# Shaping a minibinder for ribosomal protein uS8c

A phenylalanine in a loop, two residues along from a proline, marks the binding site on small ribosomal subunit protein uS8c. Neighbouring strands and loops supply most of the remaining surface.

Target sequence: MRDSISNLFTSIRNASLVRCQTVTVPKIKINQKIGKVLLRQGLLNKIENSSEKNCLIFTLKYKKDQPLITQIHPLSRPGCRVYVPSHQIPEFCGKLGIILISTSRGILTDREARKLSIGGELLGFVS

Starting minibinder, 85 residues: HMSEEEMIRKIREYVEKNERLKELFEKFLELAKEYPEIKPILLIILNVIVNVVKRKGRTKKGEEIVEFVLETAIEIAEDVARQNQ

Co-folded model of the target and the binder:
């Protein structure tokens, strides 16, 4: 069975493809952490907490009738962890996107990790 | 630091003696050539594989990770291709 991160990414990707305004995901720590990164990067409009249903509600962001999140995919799973030092984090060419990295400072983007000169394990990418 | 061509050459050397990895890598490159919108993802995947090659070498675990990354890369590339049809 795929891990929680893969399930989260699939939920967001499917909601974006059919242009849903929100996506509801389980309220677990990893989803909260990734959601906060997406929010501060401007890829979500807001995150709401439904305490009654133990879930998070991510409001997706759209520009000109197109989702801001078009690609979201995992790059690691428990048996296949991928570590990269800060100087080997690739830059996107010609398209804005982020790489989600698990570090000692929490989940950061490629740019945040590079600014702090720390590496980590690649979780996935969002573009 | 490494150019796209340098990364491809290094990975080709790595997968040369493993037919499954060679097949996966060449299939991914073919998809990336056919669908230019895969280029940003190509660069990420190449960089990830080069990092695994440098850190794990030609070990069974290293090859398992490279196989996973390549299978994932192909899955992503095919998904992008589908979205453009």
């Amino acid at each position: 069975m795929r891990d929680s991160i893969s399930n989260l990414f699939t939920s967001i990707r499917n909601a974006s493809l059919v242009r849903c305004q929100t996506v509801t995901v389980p309220k677990i720590k990893i989803n909260q952490k990734i959601g906060k990164v997406l929010l501060r990067q401007g890829l979500l409009n807001k995150i709401e907490n439904s305490s009654e249903k133990n879930c998070l509600i991510f409001t997706l962001k759209y520009k000109k009738d197109q989702p801001l999140i078009t690609q979201i995919h995992p790059l690691s799973r428990p048996g296949c962890r991928v570590y990269v030092p800060s100087h080997q984090i690739p830059e996107f060419c010609g398209k804005l996107g982020i790489i989600l990295i698990s570090t000692s400072r929490g989940i950061l983007t490629d740019r945040e990790a590079r600014k702090l000169s720390i590496g980590g394990e690649l979780l996935g990418f969002v573009s | 630091h490494m150019s796209e061509e340098e990364m491809i050459r290094k990975i080709r050397e790595y997968v040369e003696k493993n037919e499954r990895l060679k097949e996966l890598f060449e299939k991914f490159l073919e998809l990336a050539k056919e669908y230019p919108e895969i280029k940003p993802i190509l660069l990420i995947i190449l960089n990830v594989i080069v990092n695994v090659v440098k850190r794990k070498g030609r070990t069974k675990k290293g090859e398992e990770i490279v196989e996973f990354v390549l299978e994932t890369a192909i899955e992503i590339a095919e998904d992008v291709a589908r979205q453009n049809q």

All structures and binding effects here come from computation rather than measurement.

At the start, binder helix 3 lays I41 on target F125, I44 on F92 and F125, and V48 on V82. Helix 4 sets F68 against target L75, S76, R77 and C80, and I76 against H73 and F125. Swaps are always in the binder, and each mutant is compared with the parent, the best design so far.

## Mutant 1: N51F

Problem: Predict the effect of N51F on complex formation with the target.

Solution: Complex formation is predicted to be favoured. In helix 3, N51 touches target V84 and hydrogen-bonds to Q88. Phenylalanine gives up that bond but rests on V82, V84 and Q88, suggesting that covering the valines is worth more. N51F is kept.

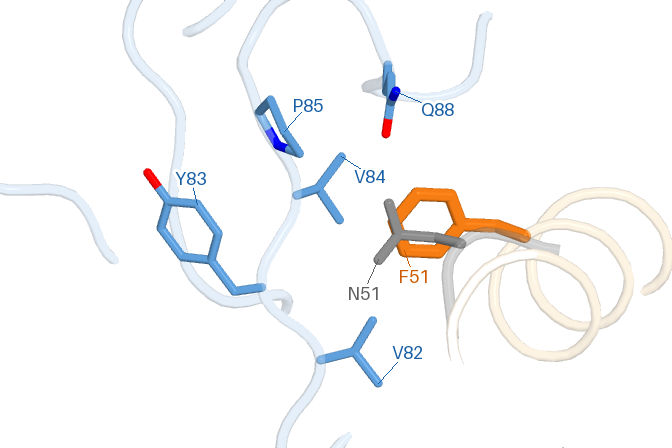
N51F beside target V82, V84 and Q88, with the old side chain gray, the new one orange and target residues blue. Here and below, any dashes link polar atoms that lie close in one sampled model; the text follows the consensus of the predictions, so the two can differ.

## Mutant 2: V69F

Problem: With V69F, does the binder become less sticky toward the target?

Solution: No, it is predicted to become far stickier. V69, in helix 4, has no steady target contact, whereas phenylalanine reaches target L75 and V82, probably filling a gap. Binder I41 also gains target Q71, and I44 gains P90 and E91. V69F is kept.

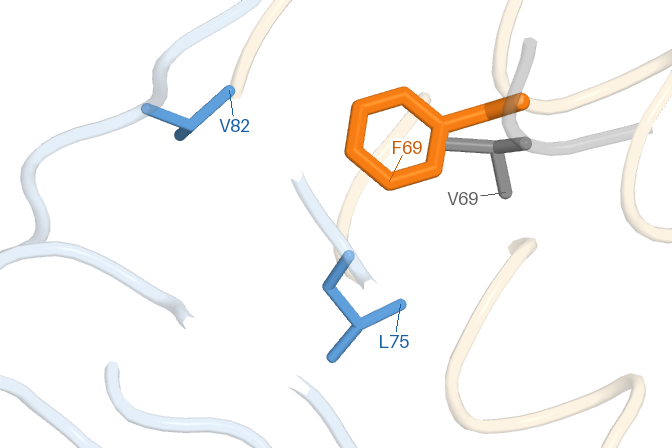
V69F with target L75 and V82.

## Mutant 3: I44Q

Problem: Is the effect of I44Q on affinity positive, negative or null?

Solution: The predicted effect is strongly negative. I44, in helix 3, nestles among target P90, E91, F92 and I99. Glutamine touches F92 and hydrogen-bonds to the E91 backbone, apparently a poor exchange for the lost nonpolar packing. The parent stays.

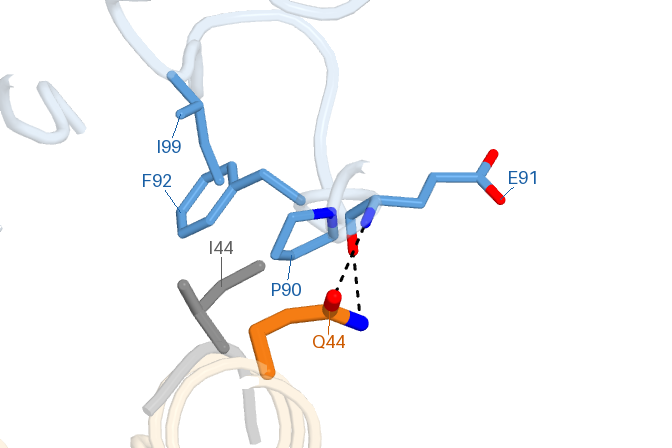
I44Q with target P90, E91, F92 and I99.

## Mutant 4: I41N+F69Q

Problem: What does I41N+F69Q do to affinity for the target?

Solution: It raises the predicted affinity. In helix 3, N41 keeps isoleucine's contacts with target Q71 and F125 and adds a hydrogen bond to S127. Q69 trades the ring's packing on target L75 and V82 for a hydrogen bond to the L75 backbone. Binder I45 gains target F125, F68 gains P74, and V48 switches from L122 to V82.

Both amides find partners, which may repay the cost of leaving water, but neither swap can be credited alone. Both are kept.

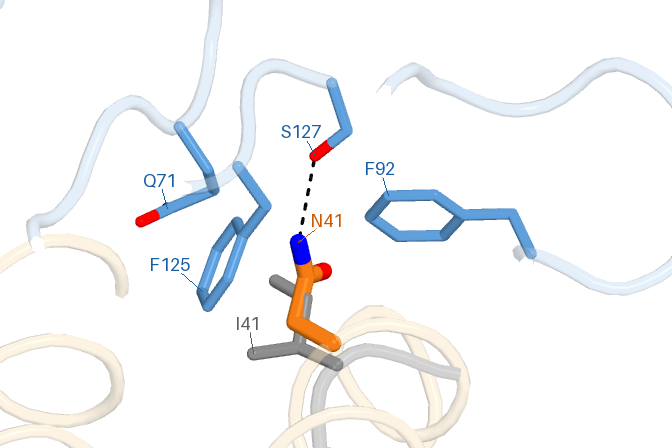
I41N with target Q71, F125 and S127.

## Mutant 5: N41I+V52Y

Problem: If N41I+V52Y were made, would it lose grip on the target?

Solution: Yes, its grip is expected to loosen. Isoleucine at 41 cannot hydrogen-bond to target S127. In helix 3, Y52 presses on target V82, which valine only grazes, while binder F51 loses V82 and Y83. Binder I45 also loses target F125, though N47 gains P90. This mutant alone cannot separate the two swaps, and neither is kept.

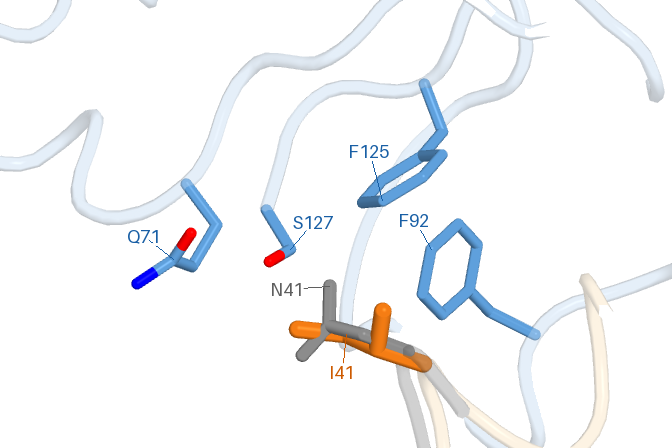
N41I with target Q71, F125 and S127.

## Mutant 6: I44Q

Problem: Predict how I44Q affects complex formation now that the parent carries N41 and Q69.

Solution: Complex formation is predicted to be strongly disfavoured. Here I44 touches target P90, E91, F92, I99 and F125, and glutamine retains only F92. A polar amide again seems ill suited to this largely nonpolar patch. I44 stays.

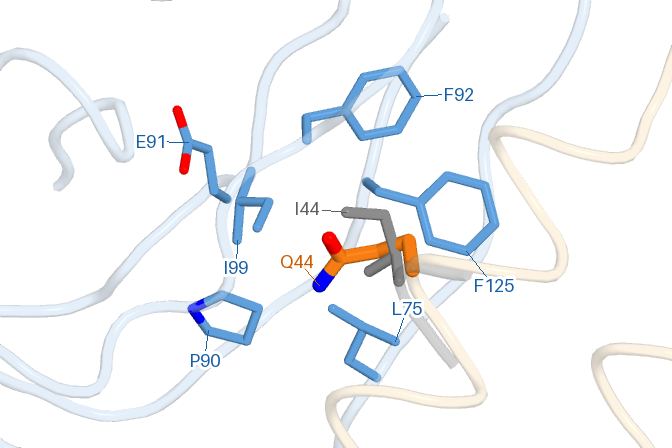
I44Q with target P90, E91, F92, I99 and F125.

## Mutant 7: V52Y

Problem: With V52Y alone, does the binder become less sticky?

Solution: Yes, it is predicted to be less sticky. Tyrosine lies against target V82 and hydrogen-bonds to the Y83 backbone, but binder F51 again loses both residues. The neighbouring rings probably compete for one surface, so a new contact need not be a net gain. V52 stays.

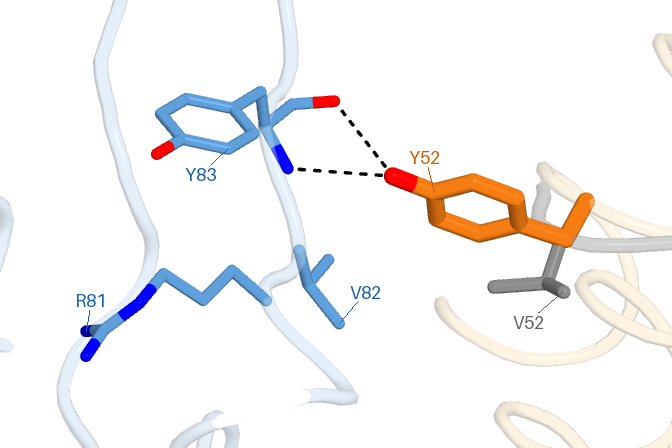
V52Y with target R81, V82 and Y83.

## Mutant 8: E34D

Problem: Is the effect of E34D on affinity positive, negative or null?

Solution: The computed effect is about null. The swap shortens an acidic side chain in helix 2, and neither version makes lasting contact with the target. The parent is retained.

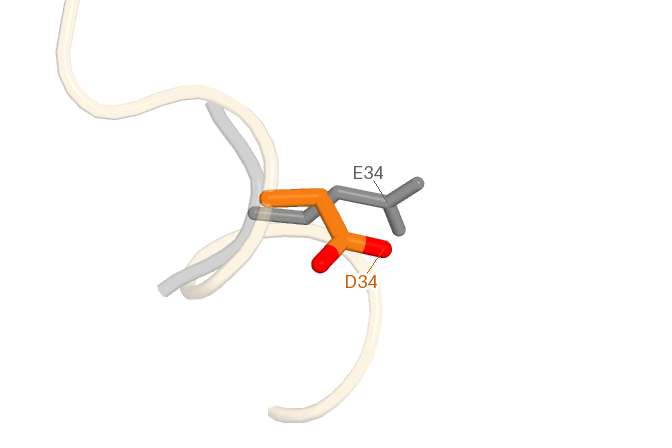
E34D, with no target residue near enough to draw.

## Mutant 9: R82K

Problem: What does R82K do to affinity?

Solution: It leaves predicted affinity much as it is. Binder position 82, in helix 4, keeps its positive charge, and neither side chain steadily engages the target. The swap is not carried forward.

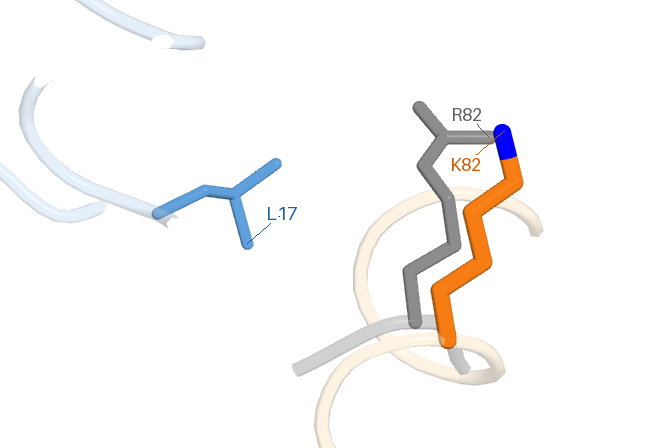
R82K with target L17.

## Mutant 10: I38M+I44T

Problem: Would a binder carrying I38M+I44T lose grip on the target?

Solution: Yes, its modelled grip loosens. M38, in a binder loop, settles on target Q71, which isoleucine only brushes. T44 keeps target F92 and I99 and hydrogen-bonds to the C93 backbone, but loses P90, E91 and F125. Elsewhere, binder N41, L43 and V48 gain target F92, C93 and L122, respectively. The smaller, more polar threonine is a plausible cause, though it is not tested alone. Both swaps are dropped.

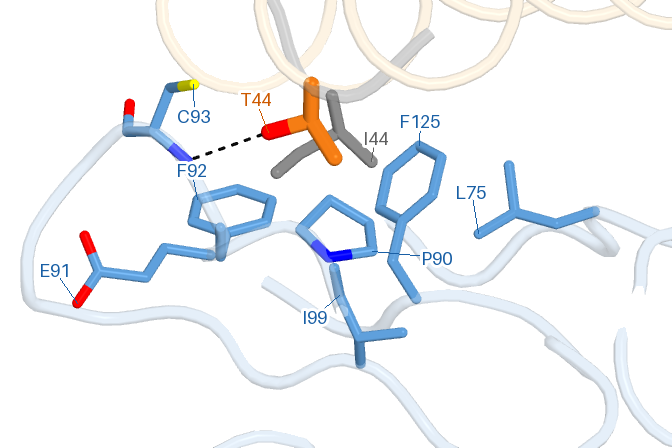
I44T with target P90, F92, C93, I99 and F125.

## Mutant 11: T72Y+I76Q

Problem: Predict the effect of T72Y+I76Q on complex formation.

Solution: Complex formation is predicted to be heavily disfavoured. Both helix 4 positions keep touching target H73, while Y72 adds P74 and Q76 exchanges F125 for R13. The binder shifts on the target, and its I44 loses P90, E91 and I99. The bulky tyrosine may push it out of place, but the two swaps cannot be disentangled. The parent stays.

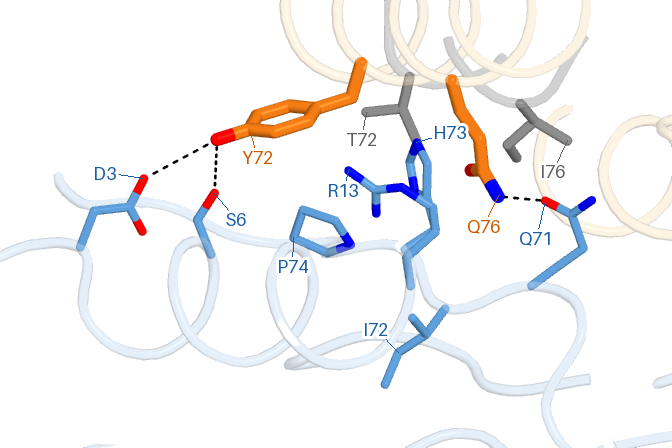
T72Y+I76Q with target R13, H73 and P74.

## Mutant 12: F68V

Problem: Does F68V make the binder less sticky toward the target?

Solution: Yes, it is predicted to be far less sticky. From helix 4, F68 spans target P74, L75, S76, R77 and C80, while valine reaches only C80. Binder K61 also loses its hydrogen bond to the target G79 backbone, and I44 loses E91. A new salt bridge from binder E75 to target R77 apparently cannot replace the broad ring. F68 stays.

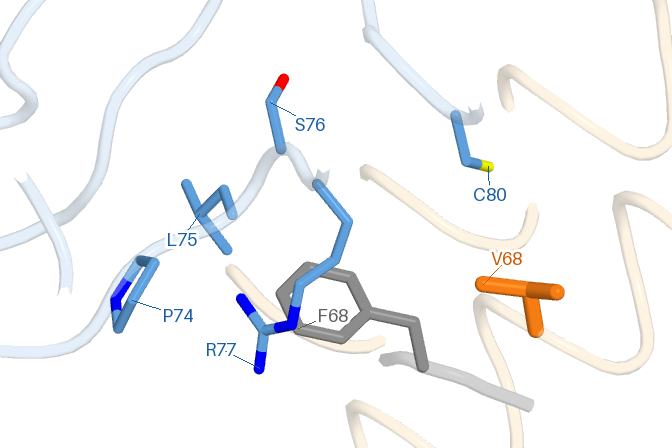
F68V with target P74, L75, S76, R77 and C80.

## Mutant 13: I76S

Problem: Is the effect of I76S on affinity positive, negative or null?

Solution: The predicted effect is roughly null. Serine keeps target H73 and loses F125, but forms hydrogen bonds with Q71, including one involving backbone. Binder N47 also gains target P90. These additions may balance the lost packing. The parent keeps I76.

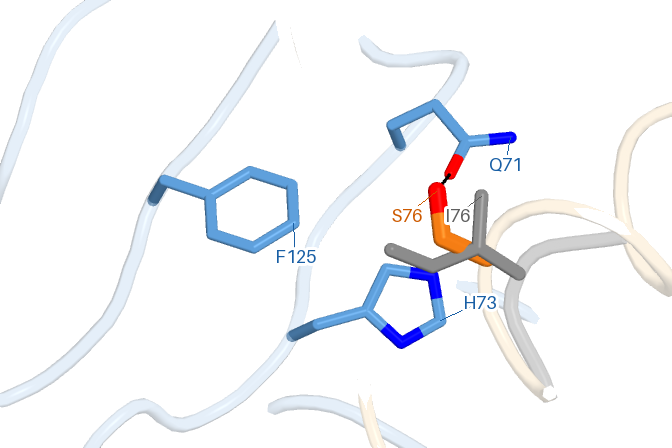
I76S with target Q71, H73 and F125.

## Mutant 14: R55Q

Problem: What does R55Q do to affinity for the target?

Solution: It leaves computed affinity about the same. R55, in helix 3, touches target Y83 in the starting design but has no steady contact in this parent. Glutamine only skims Y83, so little seems gained or lost. R55 stays.

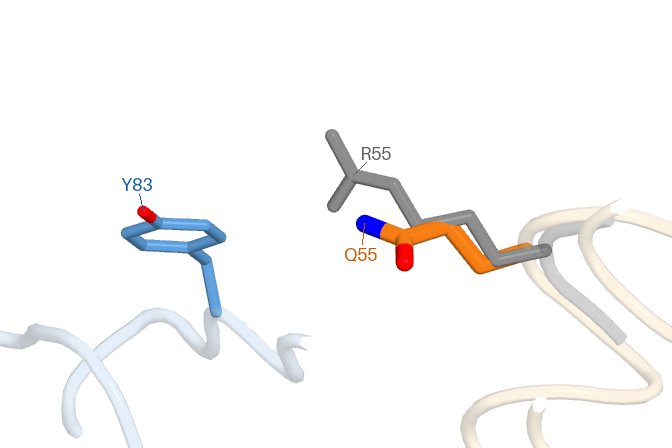
R55Q with target Y83.

## Mutant 15: I76Y

Problem: If I76Y were made, would it lose grip on the target?

Solution: Yes, its grip is predicted to loosen. Tyrosine lies on target Q71 and H73 and loses F125, while binder N47 gains P90. Serine also loses F125, at no clear cost, so that loss alone is no explanation. Tyrosine may do worse because it adds bulk without serine's hydrogen bonds. The swap is dropped.

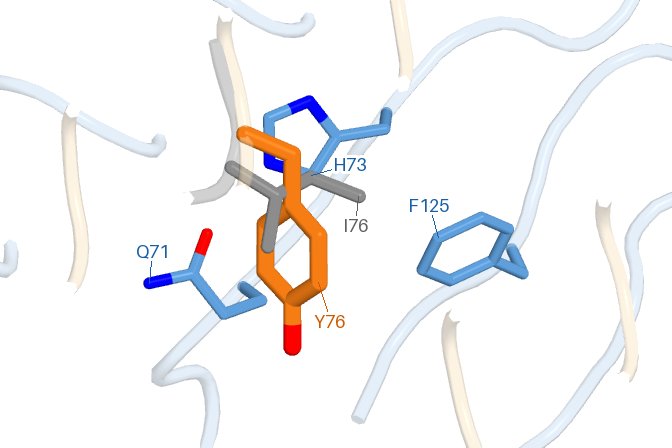
I76Y with target Q71, H73 and F125.

## Mutant 16: I44Q+E75K

Problem: Predict the effect of I44Q+E75K on complex formation.

Solution: Complex formation is predicted to be strongly disfavoured. Q44 again holds only target F92. In helix 4, E75 forms a salt bridge with target R13 and touches H73, and the oppositely charged lysine does neither. Binder F51 also loses target V82. Since I44Q alone brings a large predicted loss, the share due to E75K is unknown. Neither is kept.

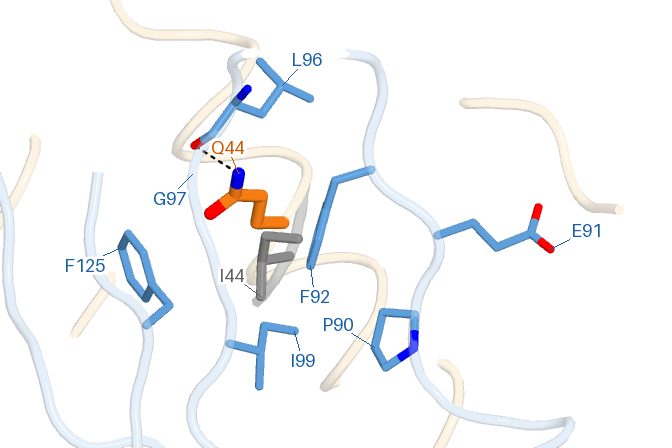
I44Q with target P90, E91, F92, I99 and F125.

## The final design: I41N+N51F+V69Q

The best design overall is mutant 4. It is predicted to bind far better than the start, and its interface is modelled with confidence.

Final sequence: HMSEEEMIRKIREYVEKNERLKELFEKFLELAKEYPEIKPNLLIILNVIVFVVKRKGRTKKGEEIVEFQLETAIEIAEDVARQNQ

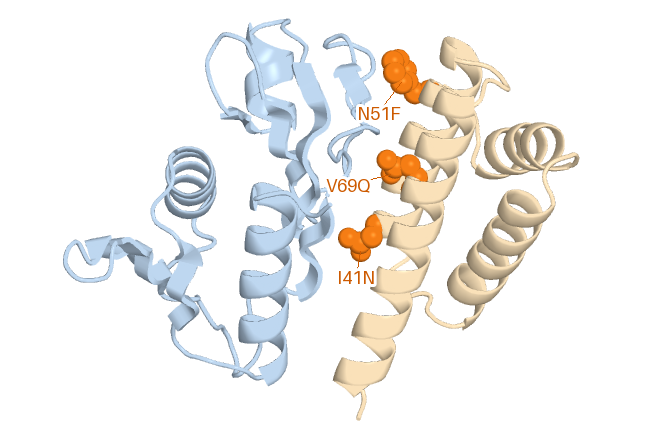
The final complex, with the target pale blue, the binder pale orange and the side chains changed from the start as orange spheres.

## What this target wants from a binder

The predictions favour three nonpolar anchors on the binder. Isoleucine at 44 fits the patch around target P90, F92, I99 and F125. Phenylalanine at 68 covers target P74 to R77 and C80, and phenylalanine at 51 covers V82 to P85 and Q88.

Around these, they favour polar side chains that have partners. Binder N41 and Q69, favoured as a pair, bond to target S127 and the L75 backbone. Reach seems to matter at 69, where phenylalanine also far outdoes valine. Binder E75 and D79 form salt bridges with target R13, though their separate worth is untested. Position 76 accepts isoleucine or serine, and the swaps tried at 34, 55 and 82 change little.

The predictions argue against polar replacements at 44, a small side chain at 68, tyrosine at 52 or 76, and the T72Y+I76Q pair. On this surface, an added contact does not appear to be worth disturbing an anchor.